Student: The target is a GCN5-related N-acetyltransferase from the Terrabacteria group: MASNAVSIAEAHFNPEVAWFRAIYAGDVPVGFLMLEDNVARQEYFLWRFMISEQYQGRGYGRKALELFFAHVKTRPGADAVETSCVPAKGGPGPFYEKMGFVYTGKEEDGELVMRREL

The starting minibinder is: SNKNYSYLPEEEEQKFMSLTYKGEFDAAIELIRDLFKGLEKKDLEEFVERLEKSMAQMMGLDLEDAEEEQRFANYMVELLAIVHEMKKKLAQ

All structures and outcomes here are computed rather than measured, so real binding may differ.

What happens on changing binder methionine 76, which rests against target Phe32, to valine?

Tutor: Predicted affinity increases, and this variant becomes the incumbent. Val76 still meets Phe32, so a compact side chain may simply fit better there.

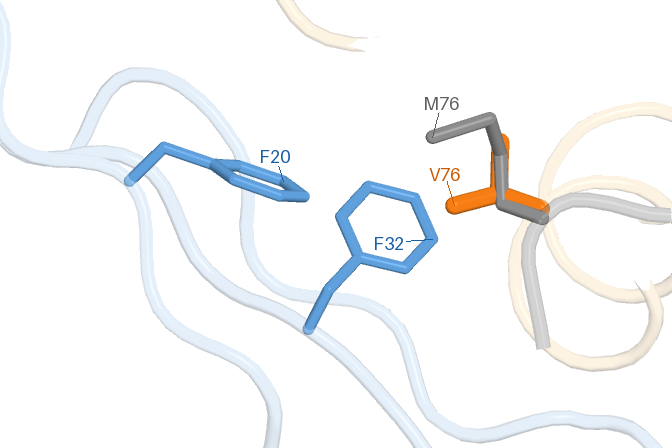
Methionine 76 to valine beside target Phe20 and Phe32, with the old side chain gray, the new one orange and target residues blue. The close-ups each come from a single predicted structure, whose polar contacts are dashed; the text counts only contacts that most of the models share.

Student: What about glutamate 52 to tyrosine, lysine 53 to valine, phenylalanine 72 to lysine and valine 77 to serine? On the target, the first contacts His12, the next two graze Phe13 and Arg48 respectively, and the last covers Val30, Gly31 and Ser52.

Tutor: The variant ranks far worse and cannot be placed reliably. Losing binder Val77's nonpolar packing may contribute, but no mutation is isolated.

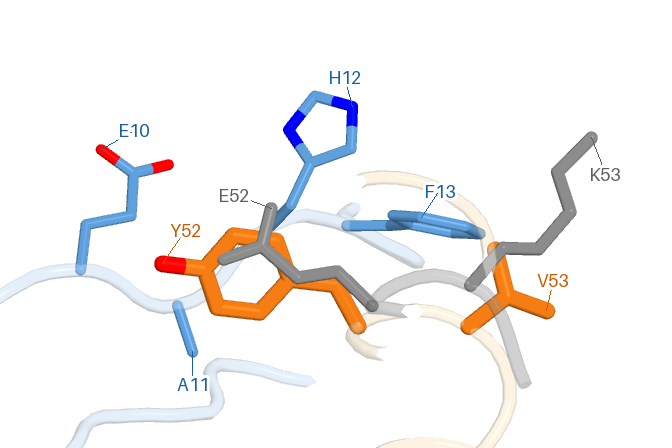
Glutamate 52 to tyrosine and lysine 53 to valine, overlaid on the earlier pose near target His12 and Phe13.

Student: And lysine 53 to glutamate, methionine 59 to glutamate and asparagine 74 to aspartate? Lys53 brushes target Phe13, Met59 lies against target Phe20, Phe32 and Met34, and Asn74 hydrogen-bonds to target Ser52 and the Glu53 backbone.

Tutor: The predicted effect is negative. Binder Glu59 leaves both phenylalanines, touching target Met34 and Trp47, while Asp74 keeps the hydrogen bonds. A charge probably suits that greasy patch poorly.

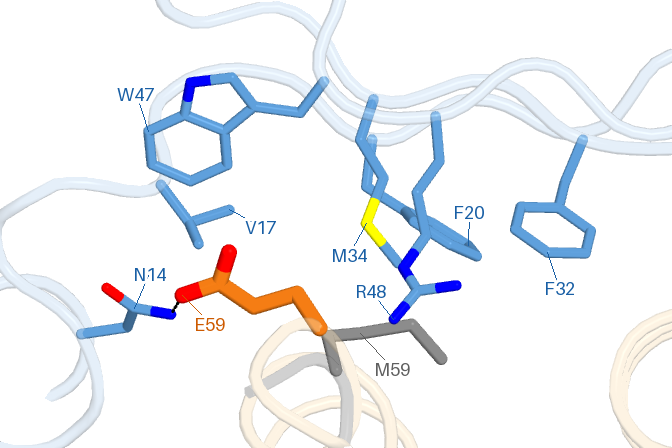
Methionine 59 to glutamate among target Phe20, Phe32, Met34 and Trp47.

Student: How does valine 76 to leucine fare, next to target Phe32?

Tutor: Predicted affinity decreases sharply. Leucine still touches the ring, but binder Ala73 loses it, and binder His84 loses a hydrogen bond to the target's Asp27 backbone. Leucine's longer reach may nudge the helix away.

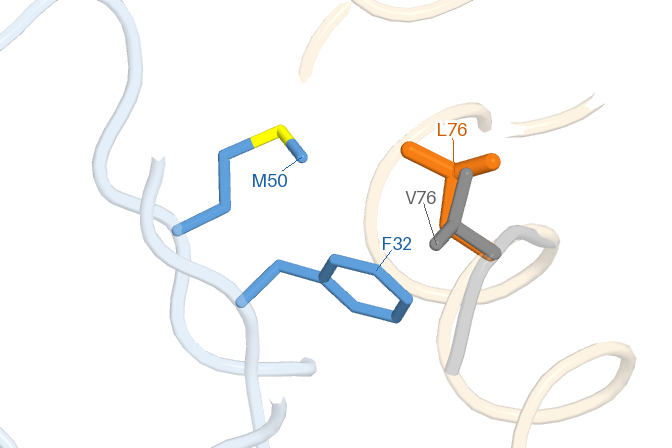
Valine 76 to leucine near target Phe32 and Met50.

Student: Consider alanine 56 to glutamine, methionine 59 to valine and alanine 73 to valine. Ala56 touches target Phe13, Met59 the greasy patch, and Ala73 target Phe32 and Met50.

Tutor: Together they are predicted to be very harmful. The new glutamine bonds to the target backbone, but Val59 misses Phe32, and binder Gln70 and Asn74 lose hydrogen bonds. Valine may be too short at 59 and too bulky at 73.

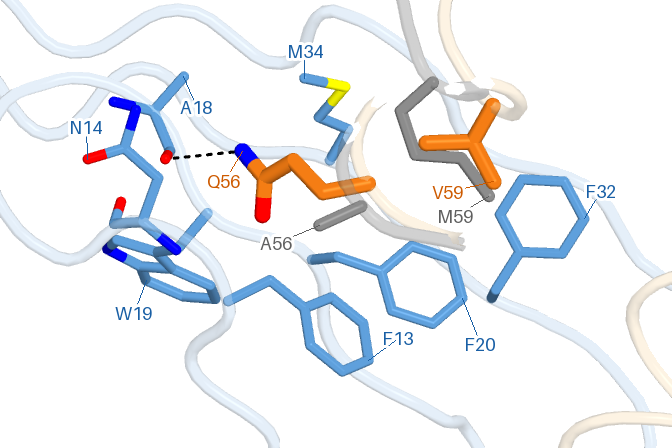
Methionine 59 to valine and alanine 56 to glutamine near target Phe13, Phe20, Phe32 and Met34.

Student: What of leucine 61 to methionine, in a loop whose backbone hydrogen-bonds to target Arg48?

Tutor: It is predicted to be harmless but no improvement, so leucine stays. The bond persists, as expected of one that needs no binder side chain.

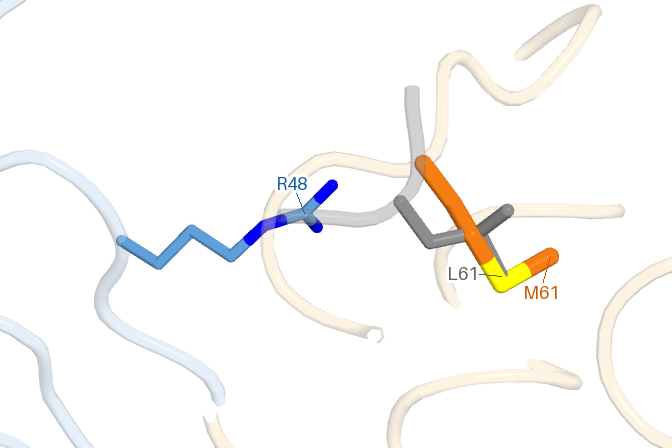
Leucine 61 to methionine beside target Arg48.

Student: Now take glutamate 52 to leucine, asparagine 74 to aspartate, leucine 80 to phenylalanine and alanine 81 to threonine. Their target partners are, in order, His12; Ser52 and Glu53; Ala22 and Pro29; and, faintly, Pro29.

Tutor: This ranks better, and all four enter the incumbent. Binder Phe80 adds target Phe20 and Phe32 to its partners, while Leu52 only grazes Phe20. Aromatic packing plausibly outweighs the hydrogen bond and salt bridge lost at target Asp27, though the mutations share the credit.

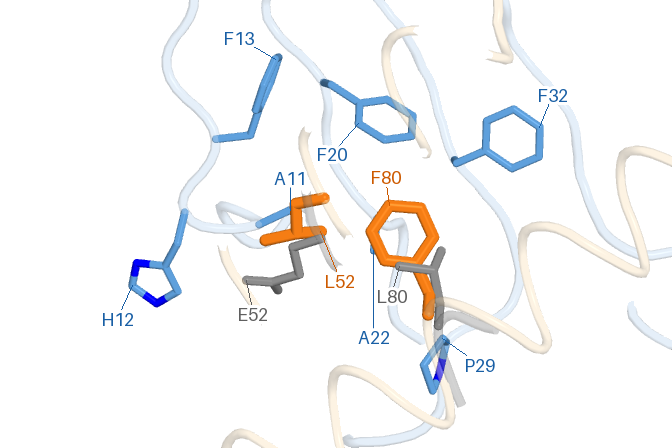
Leucine 80 to phenylalanine and glutamate 52 to leucine near target His12, Phe20, Pro29 and Phe32.

Student: And alanine 73 to methionine, against target Phe32 and Met50?

Tutor: The predicted effect is strongly negative, with no dependable binding arrangement. The helix probably lies too close to the target's strands for a long side chain.

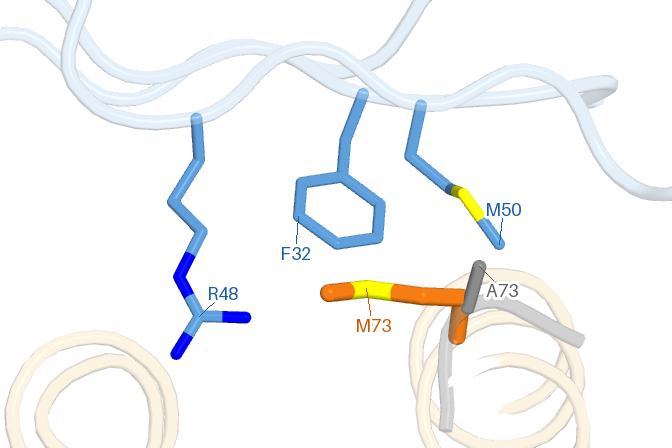
Alanine 73 to methionine with target Phe32, Arg48 and Met50.

Student: What about glutamate 46 to glycine, glycine 60 to glutamate and leucine 63 to phenylalanine? Only Gly60 reaches the target, skimming Arg48.

Tutor: They are predicted to be helpful and are carried forward. The binder shifts, and its Glu60 rests on target Phe13. That contact may help, though the other two, which make no lasting contact, could act indirectly.

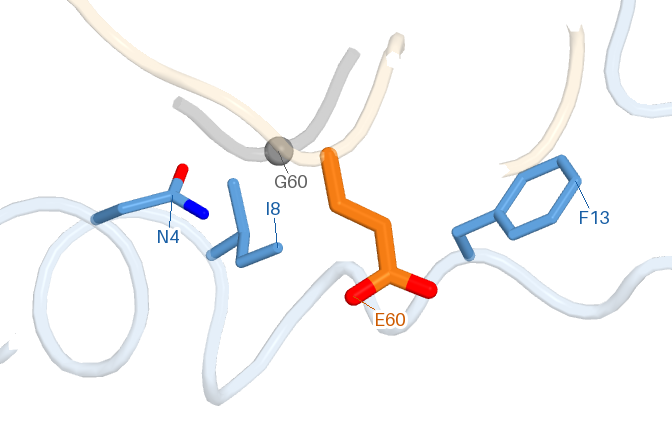
Glycine 60 to glutamate near target Asn4, Ile8 and Phe13.

Student: Next are aspartate 62 to threonine, glutamate 64 to glycine and phenylalanine 80 to alanine. Asp62 sits near the like-charged target Glu111, Glu64 has no regular partner, and Phe80 spans target Phe20, Ala22, Pro29 and Phe32.

Tutor: Predicted affinity decreases greatly. Ala80 retains only Pro29, and binder Glu60 leaves target Phe13. Losing the ring likely costs more than easing the repulsion gains.

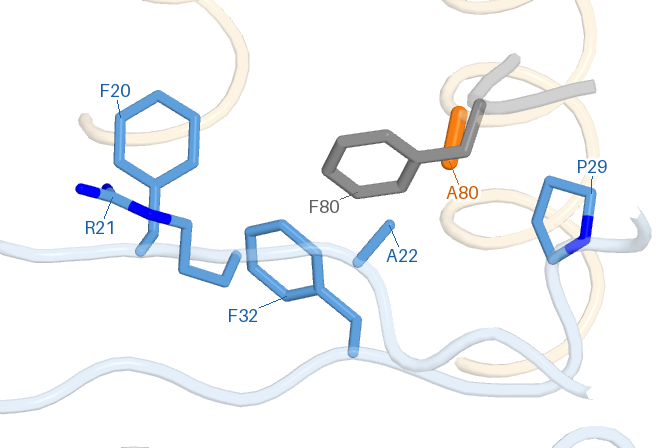
Phenylalanine 80 to alanine facing target Phe20, Ala22, Pro29 and Phe32.

Student: How about tyrosine 21 to arginine, leucine 52 to isoleucine and glutamate 64 to leucine? Only Leu52 meets the target, lightly, at Phe20.

Tutor: It ranks about level, so the incumbent stands. Ile52 contacts target Ala11, Phe13 and Phe20, but binder Glu60 loses Phe13, so gains and losses may cancel.

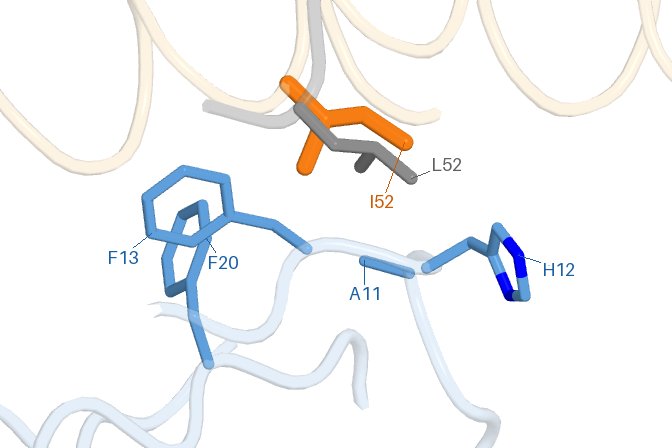
Leucine 52 to isoleucine near target Ala11, Phe13 and Phe20.

Student: And alanine 56, now against target Phe20, to proline?

Tutor: That ranks worse. Proline touches both target Phe13 and Phe20, but it lacks a backbone amide hydrogen and probably strains its helix.

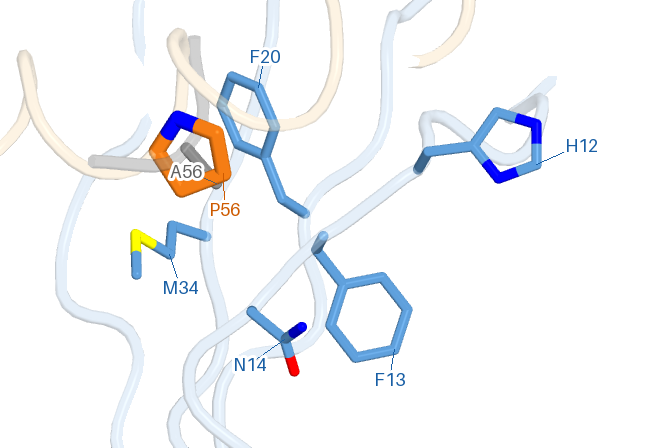
Alanine 56 to proline beside target Phe13 and Phe20.

Student: Take leucine 52 to valine, glutamate 60 to leucine, aspartate 62 to glutamate and phenylalanine 80 to methionine. The originals lie by target Phe20, Phe13, Glu111 and the patch around Phe32, respectively.

Tutor: The combination is predicted to be very harmful. Met80 keeps the ring's partners, Leu60 moves to target Trp47, and binder Met59 stops packing against target Arg48. Flexible methionine may replace a flat ring poorly, but the cause is uncertain.

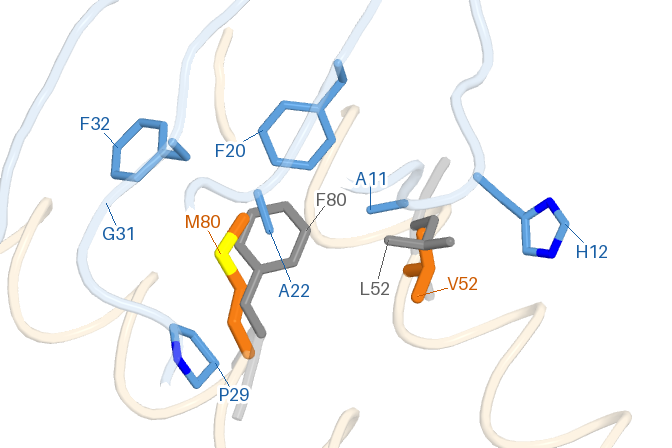
Phenylalanine 80 to methionine and leucine 52 to valine near target His12, Phe20, Pro29 and Phe32.

Student: What does valine 76 to isoleucine do at target Phe32?

Tutor: Predicted affinity is essentially unchanged, and valine stays. Isoleucine keeps the contact and, like valine but unlike leucine, branches at the beta carbon, suggesting that shape matters here.

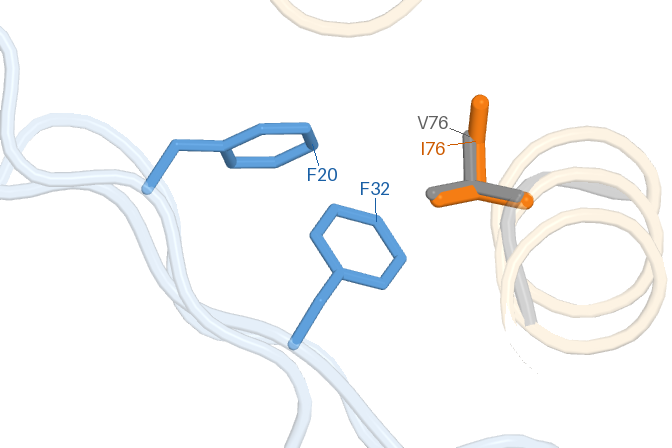
Valine 76 to isoleucine beside target Phe20 and Phe32.

Student: And leucine 52 to glutamate, serine 54 to threonine and valine 76 to methionine? Leu52 grazes target Phe20, Ser54 has no stable partner, and Val76 touches target Phe32.

Tutor: This ranks far worse. Met76 keeps Phe32, but binder Val77 loses it. That fits the earlier preference for valine over methionine, although the other mutations may contribute.

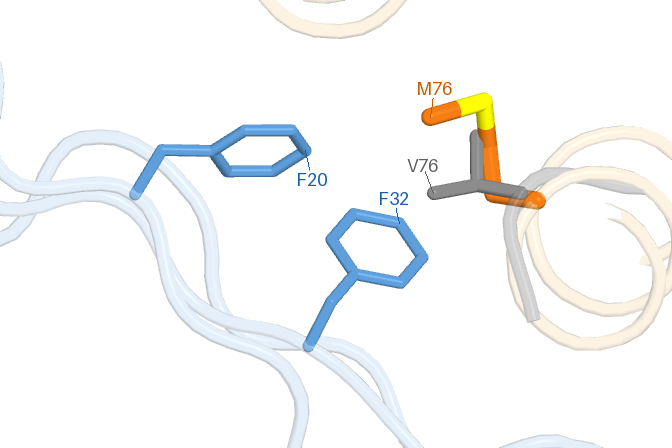
Valine 76 to methionine beside target Phe20 and Phe32.

Student: What about aspartate 74 to glutamine? Asp74 hydrogen-bonds to target Ser52 and the Glu53 backbone, close to that glutamate's charge.

Tutor: The predicted effect is strongly negative. Gln74 merely brushes Ser52, the binder shifts, and its Gln70 loses hydrogen bonds to target Ile51 and Gln56. A short side chain's bonding geometry apparently matters more than removing the repulsion.

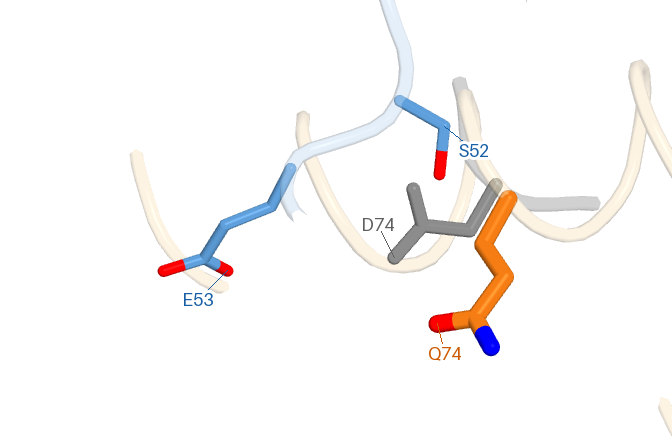
Aspartate 74 to glutamine near target Ser52 and Glu53.

Student: Which design is best overall?

Tutor: The incumbent, with Gly46, Leu52, Glu60, Phe63, Asp74, Val76, Phe80 and Thr81, ranks far better than the start and has a confidently predicted interface: SNKNYSYLPEEEEQKFMSLTYKGEFDAAIELIRDLFKGLEKKDLEGFVERLLKSMAQMMELDFEDAEEEQRFADYVVELFTIVHEMKKKLAQ

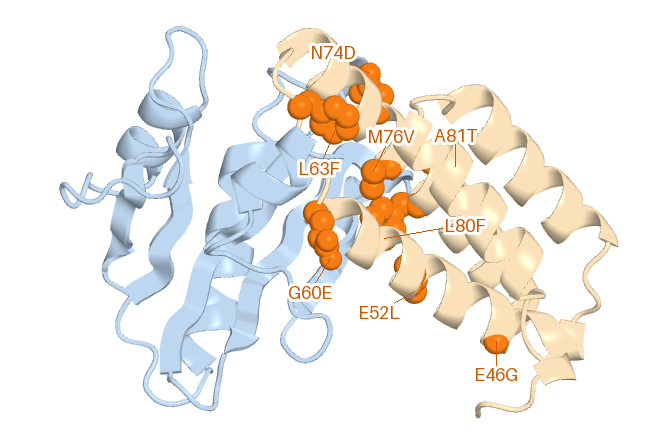
The final complex, with the target pale blue, the binder pale orange and side chains that differ from the start as orange spheres.

Student: So what does this target want from a binder?

Tutor: The predictions favor close nonpolar packing on the target's strands around Phe20, Phe32 and Met50. On the binder, that means tiny alanine at 73, beta-branched valine or isoleucine at 76 and, judging from combined mutations, methionine at 59, valine at 77 and an aromatic ring at 80. Polar support comes from binder Gln70, a short aspartate or asparagine at 74, and bonds to target Arg48 from binder Glu69 and the backbone at 59 and 61. The predictions disfavor proline at 56, bulk at 73, glutamine at 74, leucine or methionine at 76, and probably a charge at 59 or loss of the ring at 80.